Changing an antibody interface on a helix-turn-helix regulator

A histidine in a surface loop was the most distinctive residue of the site, with side chains from each of the antibody's VH binding loops gathered around or just beside it. It belonged to the target, a helix-turn-helix transcriptional regulator from Oenococcus, and the binder was an antibody Fv. All structures described here were modelled, and each reported effect reflects a computed assessment of the interface rather than a measurement.

Target sequence: MSETYERAFQTATFENRVTSARNLRGWSIQDLAEKVAQSRGKDRLSINYIRSVISGHAHGRAYEETLEAIKQVLGI

Starting design: VH: EVKLLESGGGLVQPGGSQKLSCAASGFTFSKYWMSWVRQAPGKGLEWIGEINPNTGTANYTPSLKDKFIISRDNAKNTLYLQMSKVRSEDTALYYCARVYNMTLDYWGQGTTLTVSS VL: DIVMTQAAFSNPVTLGTSASISCRSSKSIVHDDGNYYLYWYLQKPGQSPQLLIYQLSKRASGVPDRFSSSGSGTDFTLRISRVEAEDVGVYYCAQRYDNPLTFGGGTKLEIK

Backbone model:
Amino acid sequence: MSETYERAFQTATFENRVTSARNLRGWSIQDLAEKVAQSRGKDRLSINYIRSVISGHAHGRAYEETLEAIKQVLGI
Amino acid sequence: EVKLLESGGGLVQPGGSQKLSCAASGFTFSKYWMSWVRQAPGKGLEWIGEINPNTGTANYTPSLKDKFIISRDNAKNTLYLQMSKVRSEDTALYYCARVYNMTLDYWGQGTTLTVSS
Amino acid sequence: DIVMTQAAFSNPVTLGTSASISCRSSKSIVHDDGNYYLYWYLQKPGQSPQLLIYQLSKRASGVPDRFSSSGSGTDFTLRISRVEAEDVGVYYCAQRYDNPLTFGGGTKLEIK
């Protein structure tokens, strides 16, 4: 299995886990963004940015911090 | 060196369909989001949308969603833009662009679509 | 959609002096999470757009340090010190705070 295929598989798995965890709580992406912002003591986060972290579109230190906050808020 | 080359433009009649291509080289195409942007003659830039390299799911400017279909073939390193029911206002230069960290960092030279009146 | 507004023309400048290009967003695109969603592109005559500035103030590879960008809330400025002839073109701001990605209308840099 090529490294590119493995990365695509892992990304798709994370997106599914986020969707499942969100649905169990009845949360929209907007609700998730608000919870993540609250957990970080921040005013708000862009919904587009949250989607970009979940989909692997965003990169860097802010991405890593937000990714961890998403995992903590959702318990995944 | 990152290279993006659009093709498939030309003259199309109103109501017609067209498929544009963007050939990519110089980077691992399957790792990058890709985007289409157009520019009508004498006008500014309009984002059409972008496509996920992993899932193949595309995001679009909402007003353009029913007109355009973005697709990709990672085995051929090629991005596509399928257009339907074209109108005169679709006359434009169409660019493909590579996206990294939400940023359109490299652009092709564009291909011109002209919709006859 | 977030509307990005630019004047169509800059104030004309003399070669070697400074120019400023303004961009205003219809809604705040700054937030306190350290992410900035403002970008600048240059389109030189007859060429495709090229990235100049990403994430508000970071210069793209190969962009000289005479280009700088700053702003807050809804007001953003690209500053070009020591303007050179090859800086002629149309400058676009863009935002990625919300989808869809939107560009400003472009500002043409004029040299006296």

Numbering runs sequentially along each chain. Binder residues are marked VH or VL, and unmarked residues belong to the target. In the starting model, VH gathered around His57 and His59, while VL covered the stretch from Arg40 to Tyr49. This design served as the current lead until a candidate outranked it.

The first candidate combined VH p.Asn54Leu with VL p.Asp33Val. VH Asn54 had rested against Ala8, and VL Asp33 had formed a salt bridge with Arg40 while contacting Leu45. Predicted affinity fell, and no reliable binding arrangement emerged. Valine cannot pair with arginine's charge, a plausible cost, although the leucine may also have contributed.

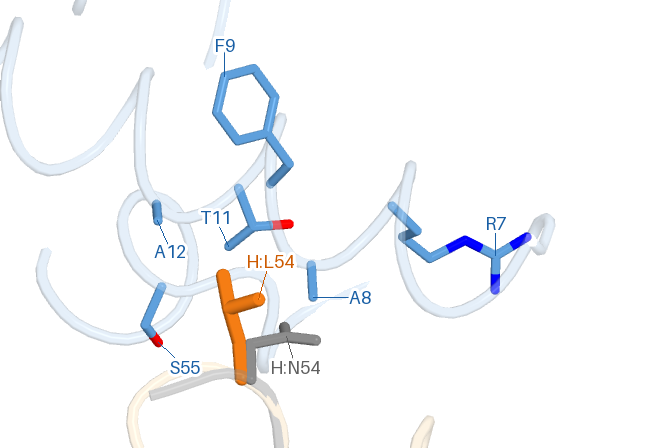
VH p.Asn54Leu overlaid on the lead's pose near Ala8 and Ala12, with the old side chain gray, the new one orange and target residues blue. The close-ups each come from a single predicted structure, whose polar contacts are dashed; only those that persist from model to model count as bonds in the text.

Next came VL p.Asp32Glu/p.Tyr37Val/p.Arg96Leu/p.Tyr97Ser. VL Asp32 had grazed Lys42, Asp43 and Arg44, VL Tyr37 had lain against Ser46 and Tyr49, and the backbone of VL Arg96 had hydrogen-bonded to Asn48. VL Tyr97 had bonded to Arg44 and, through its backbone, to Ser46. The candidate ranked lower and could not be placed with confidence. Replacing both aromatic rings with small side chains probably stripped away the surface covering Ser46.

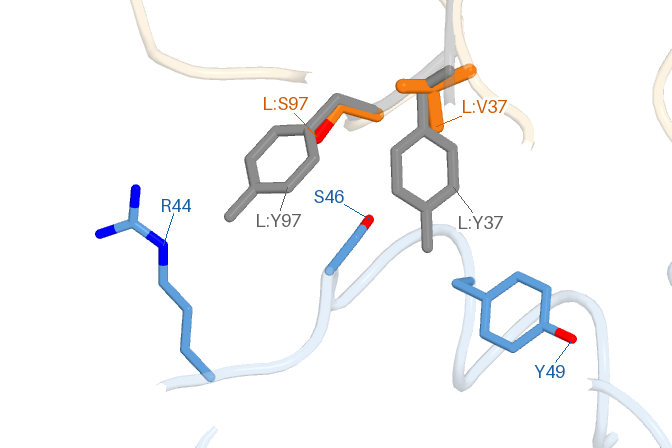
VL p.Tyr97Ser/p.Tyr37Val overlaid on the lead's pose beside Arg44, Ser46 and Tyr49.

In VL p.Ser28Gly/p.Asn35Asp, the serine had only brushed Arg44, whereas the asparagine had pressed against Tyr49 and hydrogen-bonded to it. The predicted effect was negative, with the pose left uncertain. Aspartate lacks the amide's hydrogen bond donor and glycine loosens a loop, so either could have mattered.

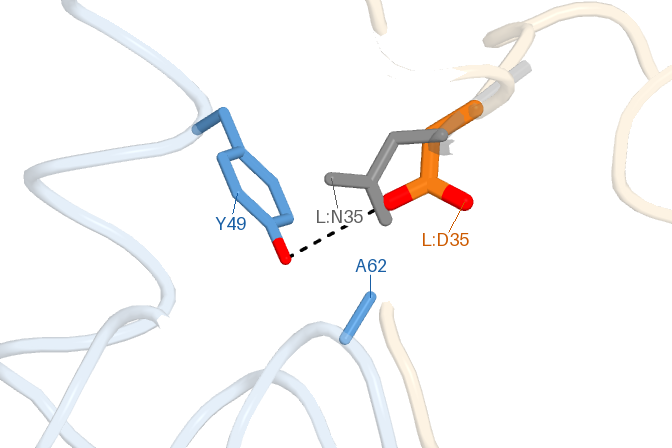
VL p.Asn35Asp with Tyr49 and Ala62.

Another candidate joined VH p.Asn54Tyr/p.Tyr100His/p.Asn101Glu to VL p.Ser28Asp. VH Asn54 had touched Ala8, and VL Ser28 had lain at the edge of Arg44. VH Tyr100 and VH Asn101 had both contacted His59, the asparagine also meeting Ala58 and bonding to the His59 backbone. This design was predicted to bind worse and had no dependable pose. A longer, charged glutamate may have fitted that backbone poorly, but its effect was not isolated.

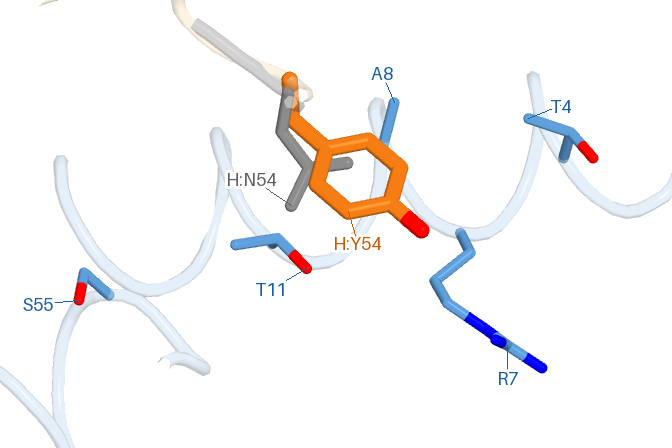
VH p.Asn54Tyr overlaid on the lead's pose near Thr4, Arg7, Ala8 and Thr11.

VH p.Glu50Gln was tested with VL p.Tyr37Asp/p.Tyr97Phe/p.Asn99Tyr. VH Glu50 had hydrogen-bonded to His57, VL Tyr97 to Arg44, and VL Asn99 to Asn48, while VL Tyr37 had covered Ser46 and Tyr49. The combination scored below the current lead, and its placement was unresolved. Likely costs included the hydroxyl that had been available to Arg44 and the ring against Tyr49.

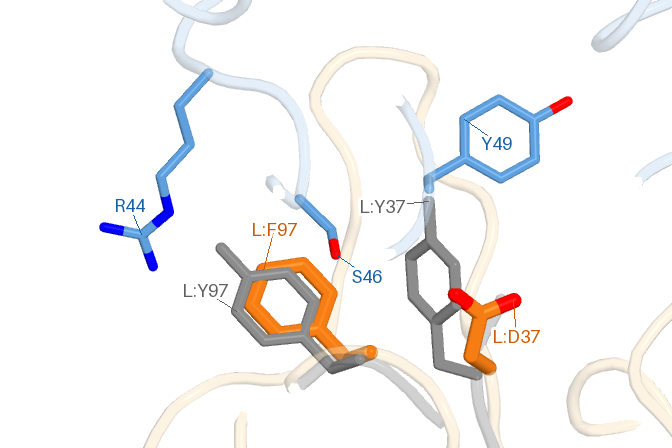
VL p.Tyr97Phe/p.Tyr37Asp overlaid on the lead's pose beside Arg44, Ser46 and Tyr49.

The pairing of VH p.Trp33His and VL p.Asp98Glu replaced a tryptophan lying against Ser55 and His57 and an aspartate that scarcely reached Asn48. Predicted affinity dropped, and the model found no convincing complex. Histidine's smaller, more polar ring probably covered this patch less well than the indole.

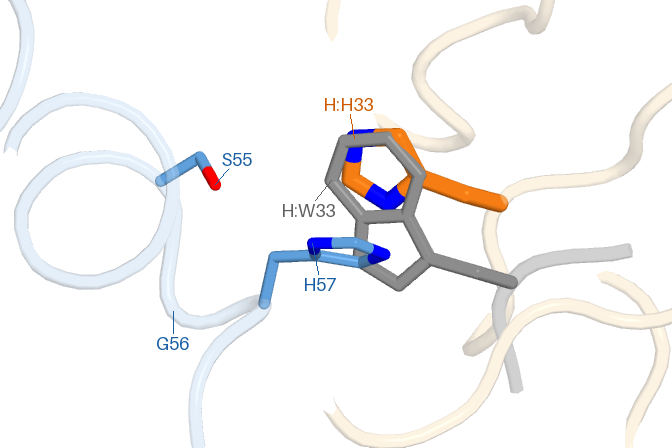
VH p.Trp33His with Ser55, Gly56 and His57.

Both changes in VH p.Val99Glu/p.Met102Phe lay in CDR-H3. The valine had contacted His57, and the methionine had nestled among Tyr49, Ser52 and His57. The candidate ranked lower, without a trustworthy pose. A rigid ring may not have fitted where flexible methionine did, or the glutamate may have brought an unpaired charge into the interface.

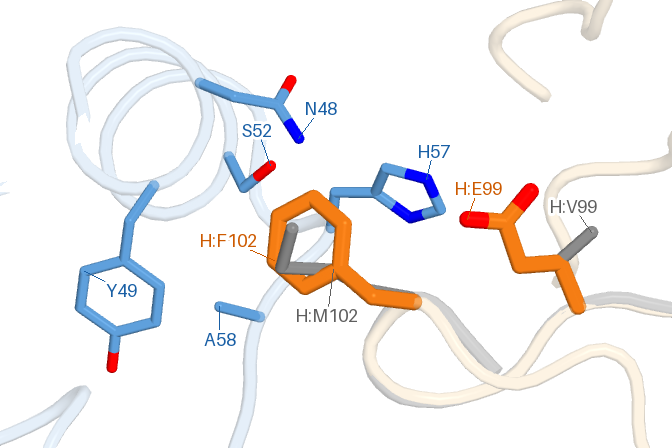
VH p.Met102Phe/p.Val99Glu overlaid on the lead's pose near Tyr49, Ser52 and His57.

VH p.Asn101Ser with VL p.Asp32Glu shortened the side chain bonded to the His59 backbone and lengthened one that skimmed Lys42, Asp43 and Arg44. The predicted effect was negative, and the binding geometry remained in doubt. Both changes were chemically mild, which suggested that reach mattered at one or both positions.

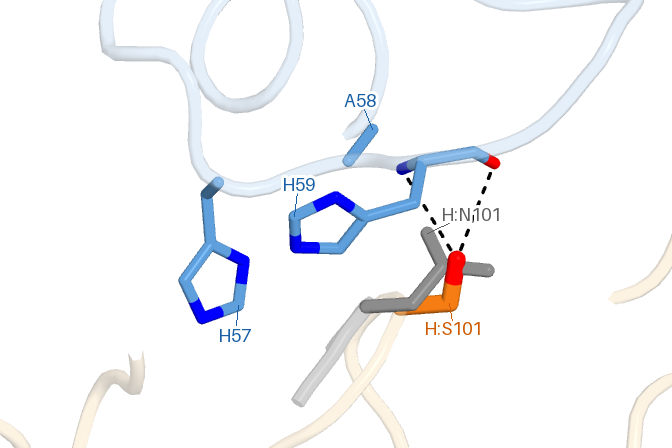
VH p.Asn101Ser with His57, Ala58 and His59.

VL p.Tyr37Phe/p.Asn99Asp removed the hydroxyl from the ring against Ser46 and Tyr49 and put a charge on the hydrogen bond partner of Asn48. The pair scored below the current lead. No reliable pose was obtained, and the earlier contacts offered no clear explanation.

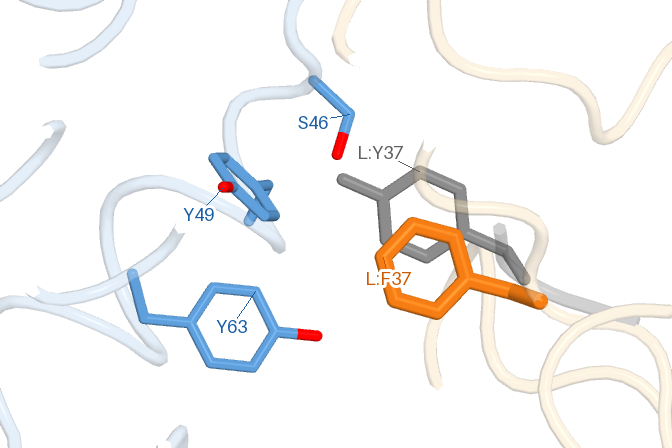
VL p.Tyr37Phe with Ser46, Tyr49 and Tyr63.

VH p.Trp33Thr was combined with VL p.Arg96Asn. The tryptophan had covered Ser55 and His57, and the arginine had bonded to Asn48 through its backbone. This candidate was predicted to bind worse and did not settle into a credible pose. Asparagine could in principle keep a backbone bond, so suspicion fell on the missing indole, as it had with histidine at that position.

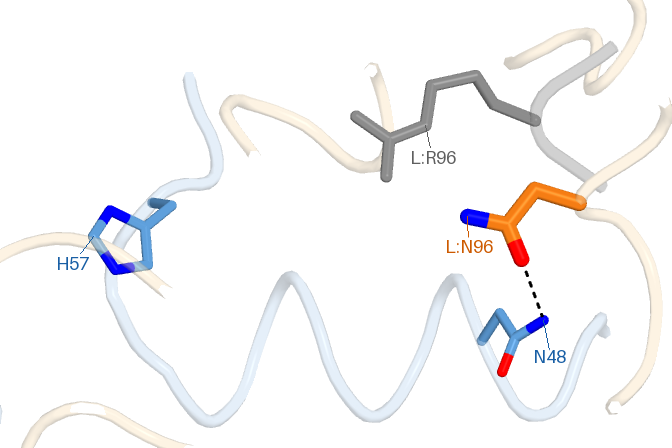
VL p.Arg96Asn with Asn48 and His57.

VL p.His31Asp/p.Tyr37Phe was likewise made on the starting design. The histidine had made marginal contact with Arg44 and Leu45, and the tyrosine had rested on Ser46 and Tyr49. Predicted affinity rose sharply, and this candidate became the current lead.

VL Phe37 kept the tyrosine's partners, while VL Asp31 only skirted Arg44, Leu45 and Ser46. The pose as a whole shifted, however. The VH Lys31 backbone now bonded to His57, VH Asn52 bonded to Glu15, and VH Met102 reached Asn48. In exchange, the VH Glu50 bond to His57 disappeared, as did the packing of VH Val99 on His57 and of VH Asn54 on Ala8. An acidic residue plausibly suited the basic loop around Arg44, but the gain seemed to involve a reseating of the Fv, and neither change had been tested alone.

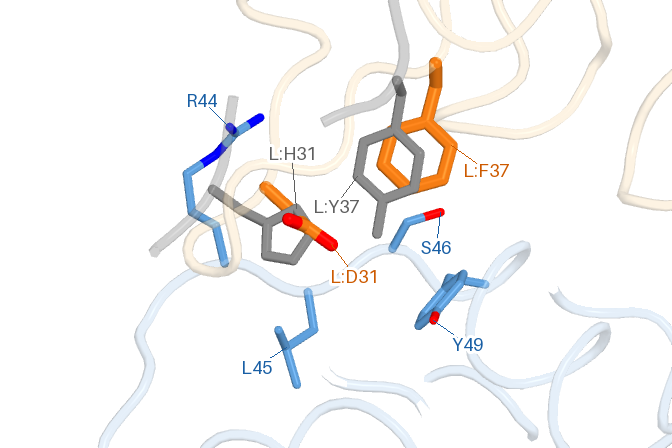
VL p.Tyr37Phe/p.His31Asp with Arg44, Leu45, Ser46 and Tyr49.

To this lead were added VH p.Lys31Trp/p.Tyr32Asp and VL p.Gly34Arg/p.Asn99Asp. VH Lys31 had bonded to His57 through its backbone, and VH Tyr32 had grazed the same residue. VL Gly34 had hardly touched Arg61, and VL Asn99 had hydrogen-bonded to Asn48. The candidate ranked higher and took over as the current lead.

VH Trp31 retained the backbone bond and laid its indole against Thr4, Tyr5 and Ala8 on the target's first helix. VL Asp99 kept the bond to Asn48 and added a salt bridge with Arg51. VL Arg34 contacted Arg61 despite their like charges, and VH Asp32 remained peripheral. The added packing and the salt bridge were the likeliest benefits, though their shares were unknown. VL p.Asn99Asp had earlier been part of a lower-ranked pair, so its value may have depended on the shifted pose.

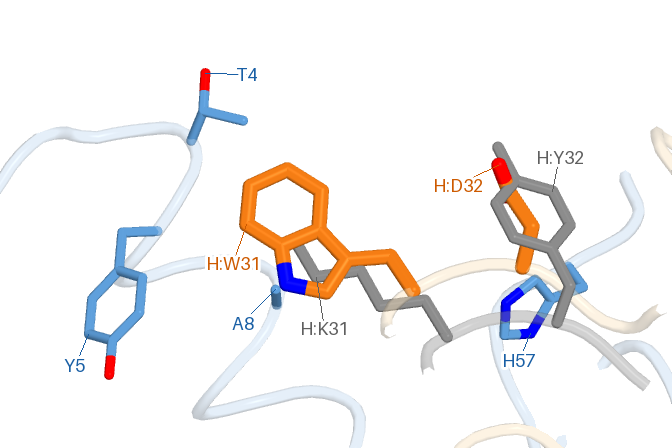
VH p.Lys31Trp/p.Tyr32Asp with Thr4, Tyr5, Ala8 and His57.

The following candidate carried VH p.Thr55Ser and VL p.Arg96Asn. The threonine had lightly touched Glu15 and Asn16, and the arginine had held Asn48 by a backbone hydrogen bond. The predicted effect was positive, and both changes were carried forward.

VL Asn96 preserved the backbone bond and also engaged Asn48 with its side chain, whereas VH Ser55 made no consistent contact. Elsewhere, VH Trp33 gained a hydrogen bond to His57 and the VL Arg34 backbone gained one to Arg61, while the VL Asp98 backbone lost its bond to Asn48. A short amide, able to donate and accept, probably suited Asn48 well. Its earlier appearance in a lower-ranked candidate had been on a different background and without VH Trp33.

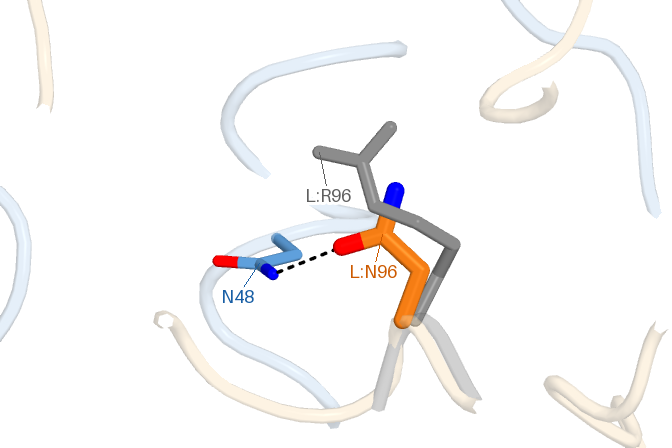
VL p.Arg96Asn with Asn48.

VH p.Asn101Asp was then paired with VL p.Ile29Val. The asparagine had made a main-chain hydrogen bond with His57 and a side-chain bond to the His59 backbone, and the isoleucine had had no persistent target contact. The candidate scored below the current lead and was set aside. VH Asp101 kept both bonds, VL Val29 stayed clear of the target, and VL Arg34 gained packing against Arg61, so the contacts did not explain the decline. A partly buried charge or altered support for the VL loop may have been responsible.

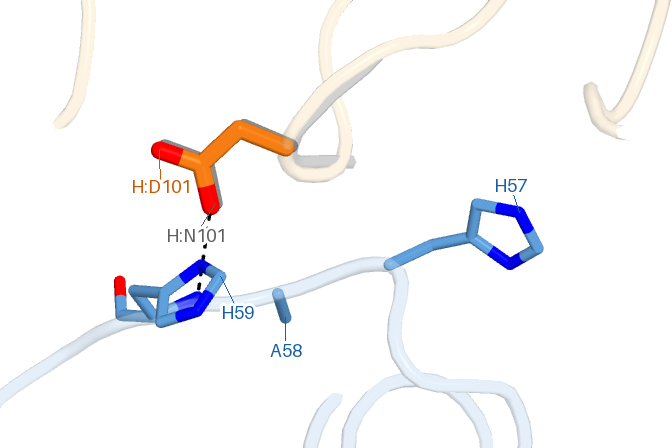
VH p.Asn101Asp with His57, Ala58 and His59.

A further candidate combined VH p.Asp32Trp/p.Asn52Arg with VL p.Asp32Thr/p.Asn96Ser. VH Asp32 had only brushed His57, VH Asn52 had bonded to Glu15, and VL Asn96 had bonded to Asn48. VL Asp32, despite the nearby like charge of Asp43, had by now settled against Lys42 and Arg44 and bonded to the backbones of Asp43 and Arg44. Predicted affinity fell steeply, and no reliable pose remained. Several fitted polar side chains had been replaced at once while VH gained considerable bulk, so no single cause could be assigned.

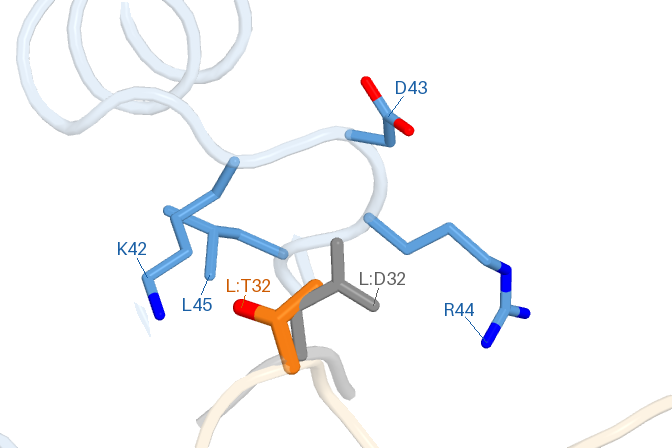
VL p.Asp32Thr overlaid on the lead's pose beside Lys42, Asp43, Arg44 and Leu45.

The best design overall therefore carried VH p.Lys31Trp/p.Tyr32Asp/p.Thr55Ser and VL p.His31Asp/p.Gly34Arg/p.Tyr37Phe/p.Arg96Asn/p.Asn99Asp. It ranked far above the starting design, and its interface was modelled with confidence.

Final design: VH: EVKLLESGGGLVQPGGSQKLSCAASGFTFSWDWMSWVRQAPGKGLEWIGEINPNSGTANYTPSLKDKFIISRDNAKNTLYLQMSKVRSEDTALYYCARVYNMTLDYWGQGTTLTVSS VL: DIVMTQAAFSNPVTLGTSASISCRSSKSIVDDDRNYFLYWYLQKPGQSPQLLIYQLSKRASGVPDRFSSSGSGTDFTLRISRVEAEDVGVYYCAQNYDDPLTFGGGTKLEIK

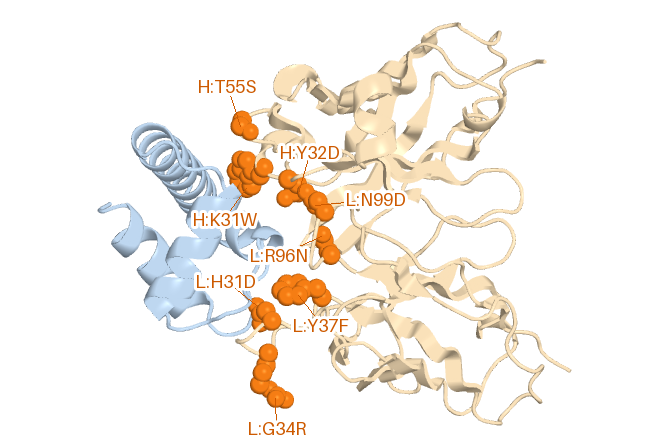
The whole final complex, with the target pale blue, the binder pale orange and side chains that differ from the start shown as orange spheres.

On the VH side, the predictions favored large aromatic side chains, with Trp31 against the target's first helix and Trp33 across the target's Arg51, Ser55 and His57. Flexible VH Met102 filled the space by Asn48, Tyr49, Ser52 and Ala58. Neutral amides supplied hydrogen bonds, VH Asn52 and VH Asn54 at Glu15 and VH Asn101 along the backbone from His57 to His59.

On the VL side, they favored acidic residues facing the target's basic ones: VL Asp32 along the Lys42 to Arg44 loop, VL Asp33 paired with Arg40 and Lys42, and VL Asp99 with Arg51. The rings of VL Phe37 and VL Tyr97 covered Ser46, reaching Tyr49 and Arg44 respectively, and VL Asn96 gave Asn48 a short polar partner. Candidates ranked lower when they shrank VH Trp33, removed the VL rings, or replaced VH Asn101, VH Met102, VL Asp32 or VL Asp33. Because every change came with others, the predictions argued for avoiding those moves without fixing the cost of any one.